The target is a SiaC family regulatory phosphoprotein domain-containing protein: MNPIKIEGTEDTPAVCLDKTIGVFEVSGRSLPEDAAGFYAPILKWLENYAADPNPKTEFTIKLEYFNTASSKLLLDLLTRLEKISNAKILWYSYEDDEDMQEAGQEFSELVEVPFELKNF

The starting antibody Fv, with its heavy (H:) and light (L:) chains each numbered sequentially, is: VH: QVQLQQSGPRLVRPSQTLSLTCAISGDSIIASRIRWSWIRQSPSRGLEWLGRTYYFESWRNDYAVSVKSRITVNPDTSRNQFTLQLNSVTPEDTALYYCARLTLLYIFGVVDYWGQGTLVTVSS VL: QSALTQPASVSGSPGQSITISCTGTSSDVEDMDAVSWYQQHPDKAPKVLLYDVSKRASGVSSRFSGSKSGNTASLTISGLQAEDQADYHCSSKGRTVPLVFGGGTKLTVL

Predicted structure:
């Protein structure tokens, strides 16, 4: 399956989804004008990936900020990982960013996939 | 059917501690995706979220910056209830206090159940 | 100092439709993507009507509908009835707190 590689902007995250090298990463800032449109190809990619996943999937979230519209799509994205055997989520936040730390904790409560809360 | 029943004194003197209790029926205080909250209402401030307690892996608390130095919200699992303590009150703390069940949707929430409210007057 | 701006009052006659606005321009508001609406009758606790902008809470009449455009959310009440006379509060996610509220709108049914 073809990888996704999206360059980040001031308002949209960088995305790298590559089954062959085992990289699954979303980073930067998520404030897209059309959140559903931005995340649609990412959600579709994960749907196809879930049909024949790697033996281990580590999905990395390195977002410095996201808005509420993005949080709805992030929940959809992370929920897609629930049906992938041996998946985990690596949630990064700055040590002094209590809001992003809390967001990671709240997503871990909402999604039935193991989380590791990490620092940058 | 979830119900939140409040109790506690309605008159508190300045500099004392305001203390209220919220008893939960029809739900468990350790229920997942729930944030047990206190909200107050006054003519000058309207509705104002004050703080919460909840269980996820361990007991956690969050408090509004405006009251963070004075507020404590404690769970009591044996009685299925939680409390509000607000220290060093002034007449500006006079308000109608509600306990509330905030249910998480995504990473934000909605208050789907409110207690009956307790009007607390802070006066000499 | 409400984080969300609502008109102080609105009025309508039985059978009419009315709309209550809620605008999030304060720095205390995260965004308007997950607005909720609460109805409060005199001397009663608030009751949730709508959440996530347009979703009705269980048991809420389809006469209540919600929408948003830009930074403004709207509650519309169609087929206005005397029992709709109440205060209406909007809320959204705050930047530093889980919930911020509007100042409330008193609806009078004439």
């Amino acid at each position: 399956m073809n990888p996704i590689k999206i360059e980040g902007t001031e308002d949209t995250p960088a995305v790298c989804l590559d089954k062959t090298i085992g990289v699954f990463e979303v980073s930067g800032r998520s404030l897209p004008e059309d959140a559903a449109g931005f995340y649609a190809p990412i959600l579709k990619w994960l749907e196809n990936y879930a049909a024949d996943p790697n033996p281990k999937t580590e999905f990395t979230i390195k977002l410095e900020y996201f808005n509420t519209a993005s949080s709805k799509l992030l929940l959809d994205l992370l929920t897609r990982l629930e049906k992938i055997s041996n998946a985990k989520i690596l949630w990064y936040s700055y040590e002094d960013d209590e809001d992003m730390q809390e967001a990671g904790q709240e997503f871990s409560e909402l999604v039935e996939v193991p989380f590791e809360l990490k620092n940058f | 059917q979830v119900q939140l029943q409040q109790s506690g004194p309605r008159l508190v003197r300045p500099s004392q501690t305001l203390s209220l209790t919220c008893a939960i029926s029809g739900d468990s205080i350790i229920a997942s995706r729930i944030r047990w909250s206190w909200i107050r209402q006054s003519p000058s401030r309207g509705l104002e979220w004050l703080g919460r307690t909840y269980y996820f892996e361990s007991w956690r608390n969050d408090y509004a910056v405006s009251v963070k130095s004075r507020i404590t919200v404690n769970p009591d699992t044996s009685r299925n209830q939680f409390t509000l303590q607000l220290n060093s009150v002034t007449p500006e703390d006079t308000a109608l206090y509600y306990c509330a069940r905030l249910t998480l949707l995504y990473i934000f929430g909605v208050v789907d159940y409110w207690g009956q409210g307790t009007l607390v007057t802070v006066s000499s | 100092q409400s984080a969300l701006t609502q008109p102080a009052s609105v009025s309508g006659s039985p059978g009419q439709s009315i709309t209550i606005s809620c605008t999030g321009t304060s720095s205390d508001v995260e965004d308007m993507d997950a607005v909720s609406w609460y109805q409060q009758h005199p001397d009663k606790a608030p009751k949730v009507l709508l959440y996530d902008v347009s979703k009705r809470a269980s048991g809420v009449s389809s006469r209540f509908s919600g929408s948003k455009s830009g930074n403004t959310a709207s509650l519309t009440i169609s087929g206005l009835q005397a029992e709709d006379q109440a205060d209406y509060h909007c809320s959204s996610k705050g930047r530093t707190v889980p919930l911020v509220f509007g100042g409330g709108t008193k609806l009078t049914v004439l």

All structures and binding outcomes here are computed predictions, not measurements.

Relative to the starting design, would H:Tyr106 to His be expected to raise or lower binding? Lower it, most likely, and by a lot. This CDR-H3 tyrosine rests against Lys72 and Leu75 on a target helix. The variant has no reliable pose, so its contacts are unknown, but a smaller, more polar ring is plausibly a poor cover for a leucine and the hydrocarbon stem of a lysine. The starting design remains the current lead.

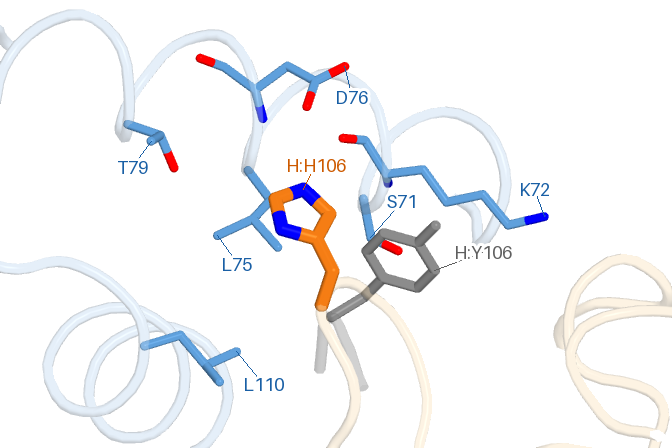
H:Tyr106 to His, with the old side chain in gray, the new one in orange, and target residues including Lys72 and Leu75 in blue. In every panel, a dashed line is a polar contact in that particular model; the text counts only contacts that most of the models share.

If the current lead acquires H:Leu104 to Val and L:Asp33 to Ser, which way does predicted binding move? Sharply downward. H:Leu104, in CDR-H3, only grazes the target's Glu106, Glu109 and Leu110. L:Asp33, in CDR-L1, lies against target Thr68 and Ala69, hydrogen bonds to the Ala69 backbone, and uses its own backbone to bond with target Lys72. Serine may be too short to replace it, but with paired edits and no dependable pose, we cannot assign the blame. Neither edit is kept.

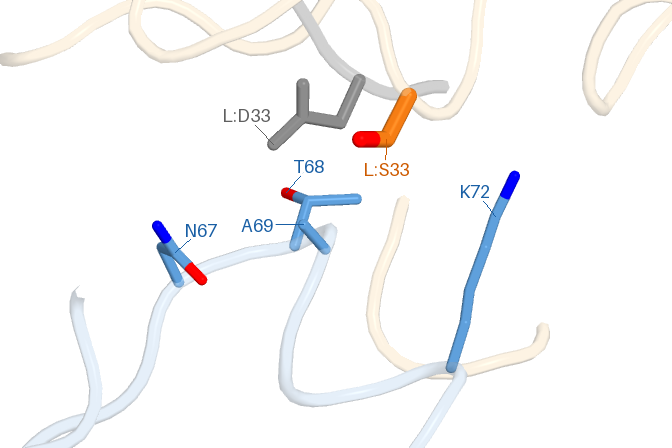
L:Asp33 to Ser, beside target Asn67, Thr68, Ala69 and Lys72.

Does a variant with H:Ile107 to Tyr and L:Asp33 to Phe lose predicted affinity? Yes, a great deal, and it is dropped. H:Ile107, in CDR-H3, nestles among the target's Phe66, Ser71, Glu106 and Phe107. Tyrosine could crowd that partly hydrophobic site, while phenylalanine at L:33 has no side-chain group for hydrogen bonding. Either might do the harm, and the modelled complex is too uncertain to tell us more.

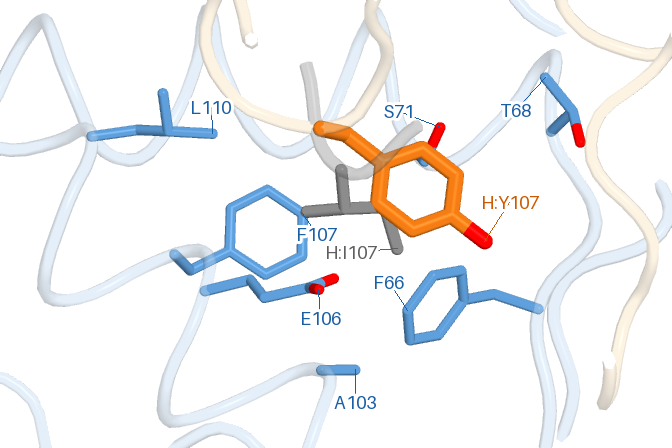
H:Ile107 to Tyr, among target residues including Phe66, Ser71, Glu106 and Phe107.

Should we expect L:Asp31 to Leu to strengthen or weaken binding? Weaken it considerably, so the current lead stands. This CDR-L1 aspartate sits against target Thr68 and hydrogen bonds to both its side chain and its backbone. Leucine has a similar branched shape, but its side chain can accept no hydrogen bond. No trustworthy pose emerges, yet this lone edit suggests that the threonine prefers a polar partner.

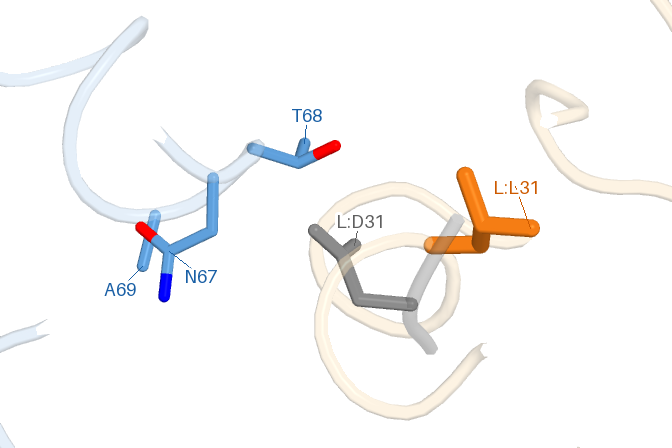
L:Asp31 to Leu, next to target Asn67, Thr68 and Ala69.

Suppose the next step combines H:Leu104 to Asn with L:Asp31 to Met: where does modelled binding go? Far downward, and both edits are discarded. Asparagine puts a polar group where leucine brushes target Leu110 and the nearby glutamates. Methionine is flexible, but cannot reproduce the aspartate's bonds to target Thr68. The variant cannot be placed with confidence; its result agrees with the previous step, though the heavy-chain edit may contribute.

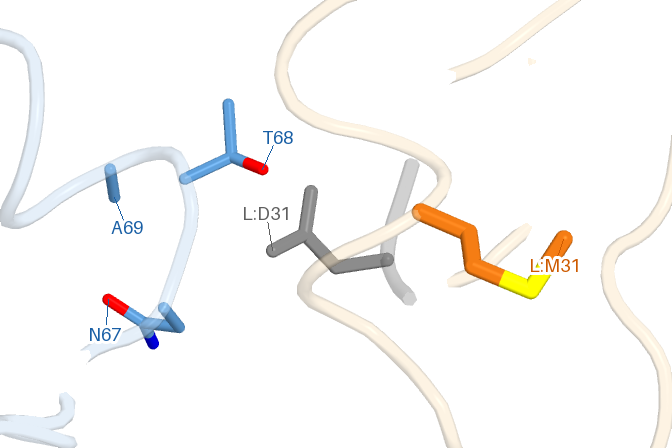
L:Asp31 to Met, shown with target Asn67, Thr68 and Ala69.

Does H:Ser32 to Phe cost the current lead any computed affinity? Yes, some is lost, and the serine stays. It belongs to CDR-H1 and makes only glancing contact with target Glu109, so there is little to break. Without a settled pose for the variant, we can only infer that a rigid, oily ring is ill suited to a spot beside a carboxylate.

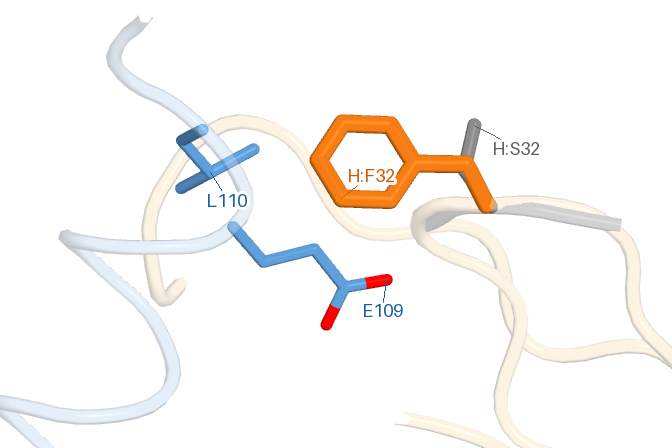
H:Ser32 to Phe, near target Glu109 and Leu110.

One residue along, would H:Arg33 to Tyr be expected to raise or lower binding? Lower it steeply, most likely, so this edit is also set aside. The arginine lies across target Glu109 and Leu110, bonding to the Leu110 backbone, while its own backbone bonds to Glu109. Where the tyrosine would sit is unresolved. One possibility is that its broad ring keeps the loop from approaching the target helix closely.

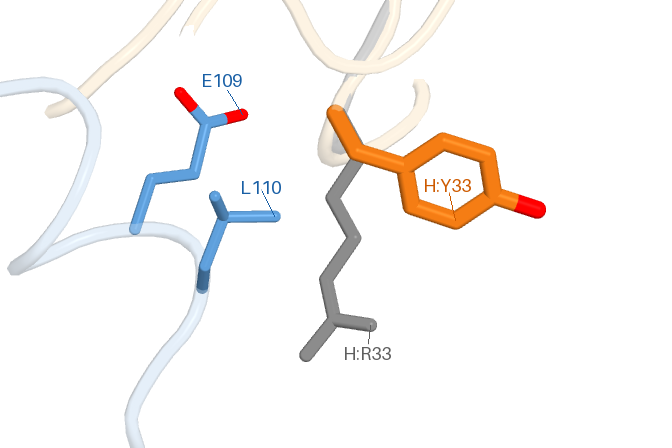
H:Arg33 to Tyr, alongside target Glu109 and Leu110.

Give the current lead H:Leu105 to Val and H:Ile107 to Leu, and which way does predicted binding move? Upward, and this variant becomes the current lead. Both edits are in CDR-H3, but H:105 has no lasting contact with the target before or after. At H:107, leucine retains target Phe66, Glu106 and Phe107, and in this model meets Ala103 in place of Ser71. Moving the branch one carbon outward may fit this hydrophobic patch better, although an indirect contribution from the valine remains possible.

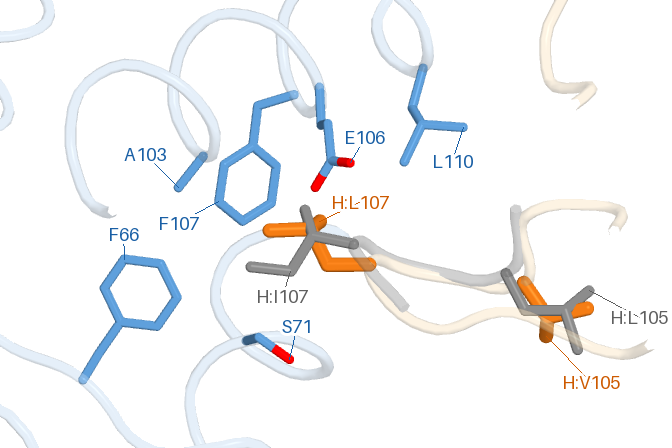
H:Ile107 to Leu and H:Leu105 to Val, with target residues including Phe66, Ala103, Glu106 and Phe107.

Is affinity predicted to fall with H:Arg33 to Asn and L:Asp33 to Leu? Yes, a long way, and neither is carried forward. The step removes the arginine that covers target Glu109 and Leu110, along with the aspartate that bonds to the target's Ala69 backbone. There is no credible pose to inspect. L:Asp33 has now been replaced in three poor variants, which suggests that it matters, but each time another edit comes with it.

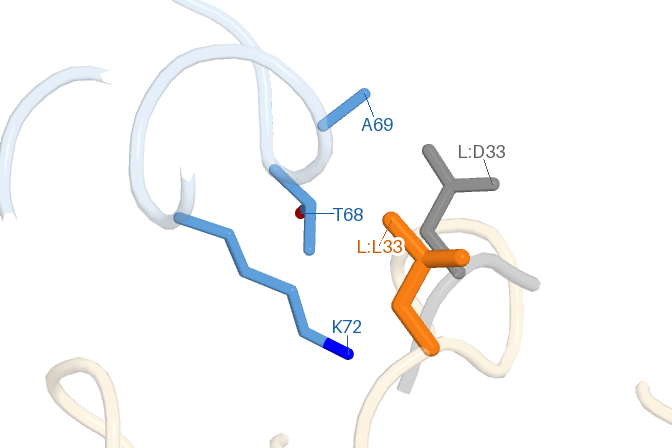
L:Asp33 to Leu, beside target Thr68, Ala69 and Lys72.

Would you expect H:Arg33 to Ala, together with H:Gly109 to Leu, to raise or lower binding? Raise it, most likely, and both edits enter the current lead. Alanine gives up the arginine's packing and its bond to target Leu110, yet keeps the backbone hydrogen bond to target Glu109. H:109, in CDR-H3, makes no persistent target contact as either glycine or leucine.

Elsewhere, H:Ser32 now bonds to the backbone of target Glu109, H:Phe56 meets target Gln105, and H:Leu104 settles against target Glu106. Meanwhile L:Asp31 and L:Asp33 lose their bonds to the target backbone at Thr68 and Ala69, respectively. The heavy chain may be seating itself more closely. We cannot credit either edit alone, but the arginine is evidently dispensable in this setting.

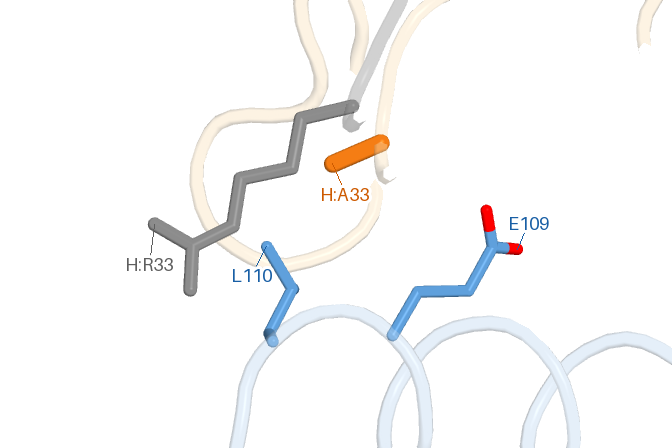
H:Arg33 to Ala, next to target Glu109 and Leu110.

If this design then takes on H:Phe56 to Leu, where does computed binding head? Downward, so phenylalanine is retained. Either residue at this CDR-H2 position leans on target Gln105 and Glu109, but with leucine, H:Ser32 loses its bond to the Glu109 backbone. A flat ring may offer those long side chains a broader surface and help hold the neighboring loop in place.

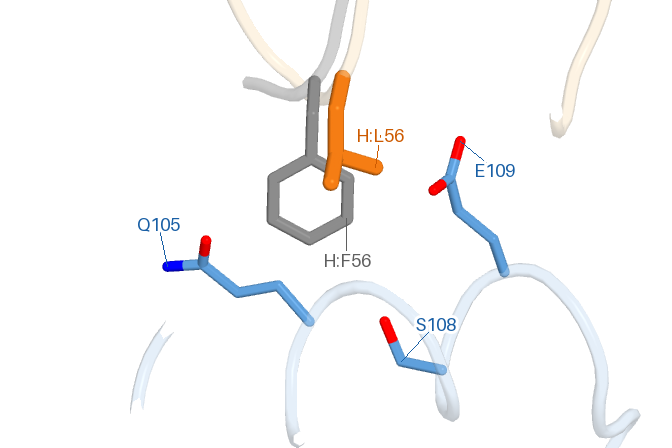
H:Phe56 to Leu, with target Gln105, Ser108 and Glu109.

Does the variant carrying H:Ser32 to Ala and H:Phe108 to Ala lose modelled affinity? Yes, heavily, and the current lead is unchanged. The antibody adopts a different pose. H:32 no longer bonds to the backbone of target Glu109 and merely skims target Glu102, while H:108, in CDR-H3, trades a faint contact with target Lys72 for one with Thr68. The lost hydroxyl may matter, or the phenylalanine may support its loop despite touching so little of the target; this step cannot separate the two.

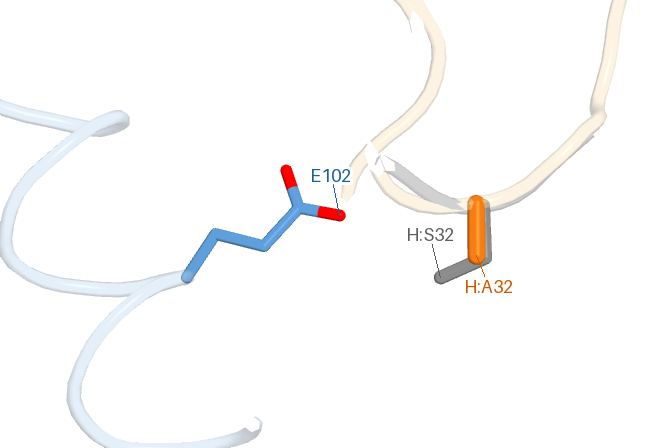
H:Ser32 to Ala, with the earlier binder laid onto the variant's pose near target Glu102.

Is L:Asp28 to Glu expected to raise or lower binding? Raise it, most likely, and the edit joins the current lead. This CDR-L1 side chain keeps its negative charge and grows by one methylene. Neither version holds a contact with the target, so the contacts do not explain the gain.

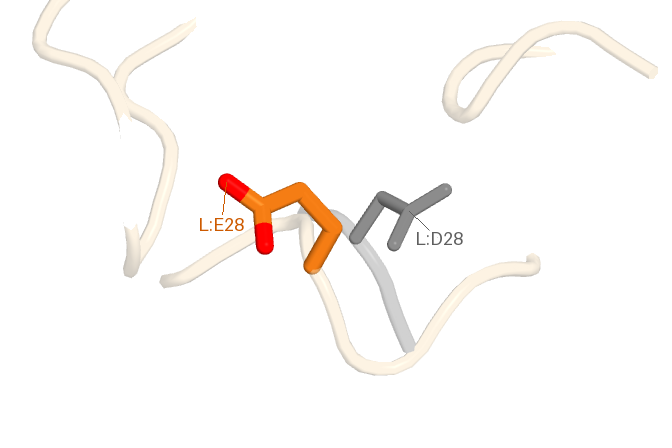
L:Asp28 to Glu, with no target residue near enough to be drawn.

Now imagine H:Ser32 to Lys: in which direction does predicted binding move? Upward, and the lysine is carried forward. The serine's hydrogen bond to the backbone of target Glu109 disappears, and lysine makes only light contact with target Glu109 and Glu112. Opposite charges attract without close packing, however, so a flexible, positive side chain near these glutamates may more than repay the lost bond.

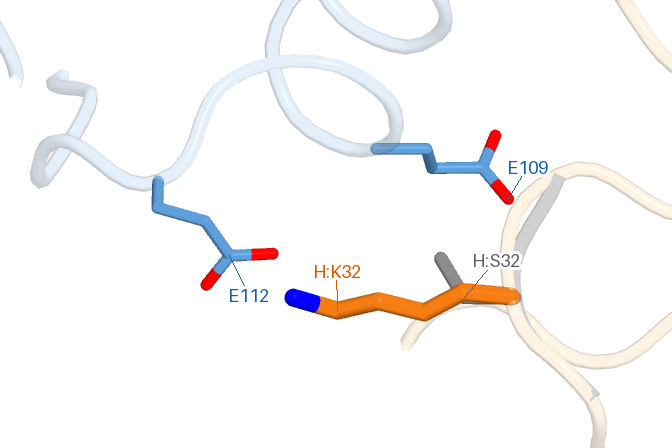
H:Ser32 to Lys, near target Glu109 and Glu112.

Does pairing H:Leu107 to Ile with L:Asp31 to Phe reduce predicted affinity? Yes, it does, and the pair is not kept. In the current lead, the leucine reaches target Phe66, Ser71, Ala103, Glu106 and Phe107, whereas isoleucine holds only Ser71 and Phe107. Phenylalanine at L:31 gives up the bond to target Thr68 and finds no stable contact. L:Asp33 picks up a bond to Thr68 but loses its backbone bond to target Lys72. Both edits run against preferences suggested by earlier steps, so both may contribute.

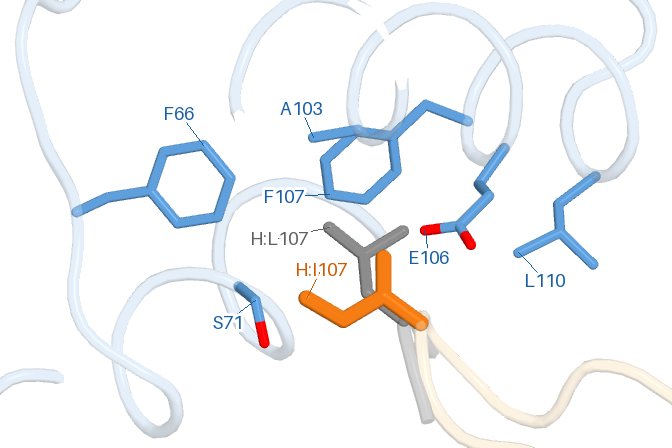
H:Leu107 to Ile, among target residues including Phe66, Ser71, Ala103 and Phe107.

The best design overall carries H:Ser32 to Lys, H:Arg33 to Ala, H:Leu105 to Val, H:Ile107 to Leu, H:Gly109 to Leu and L:Asp28 to Glu. It ranks far above the start in the predictions, and its interface is modelled with confidence.

Its sequence is: VH: QVQLQQSGPRLVRPSQTLSLTCAISGDSIIAKAIRWSWIRQSPSRGLEWLGRTYYFESWRNDYAVSVKSRITVNPDTSRNQFTLQLNSVTPEDTALYYCARLTLVYLFLVVDYWGQGTLVTVSS VL: QSALTQPASVSGSPGQSITISCTGTSSEVEDMDAVSWYQQHPDKAPKVLLYDVSKRASGVSSRFSGSKSGNTASLTISGLQAEDQADYHCSSKGRTVPLVFGGGTKLTVL

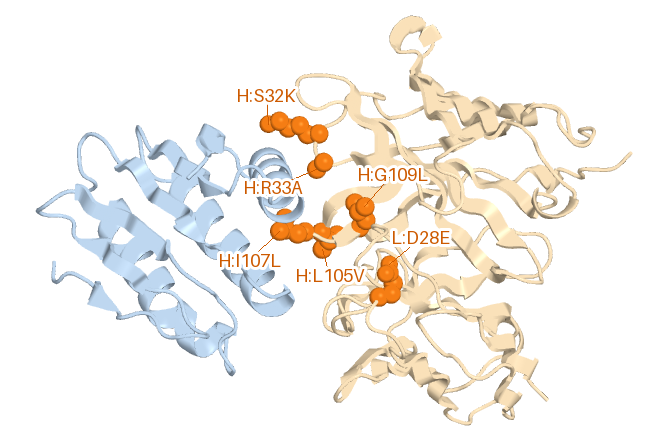
The whole final complex, with the target in pale blue, the binder in pale orange, and side chains that differ from the start as orange spheres.

So what does this target want from a binder? The predictions favor hydrophobic packing from CDR-H3, with leucine at H:107 against target Phe66, Ala103 and Phe107, tyrosine at H:106 over Lys72 and Leu75, and leucine at H:104 beside Glu106 and Leu110. Along the target's acidic helix, they favor phenylalanine at H:56 and accommodate a small residue at H:33, whose backbone does the bonding. They also favor positive charge there: H:Lys32 sits near target Glu109 and Glu112, while H:Arg35 and H:Arg52, neither of them varied, form salt bridges with target Glu109 and Glu102, respectively.

On the light chain, the predictions favor aspartates at L:31 and probably L:33, facing target Thr68 and Lys72, with the unedited L:Asp52 pairing with that lysine. They prefer glutamate at L:28 for reasons the contacts leave open. They argue against hydrophobic replacements for L:Asp31 and L:Asp33, aromatic rings at H:32 or H:33, and smaller side chains at H:56 or H:106. More tentatively, since each comes paired with another edit, they disfavor tyrosine at H:107 and alanine at H:108.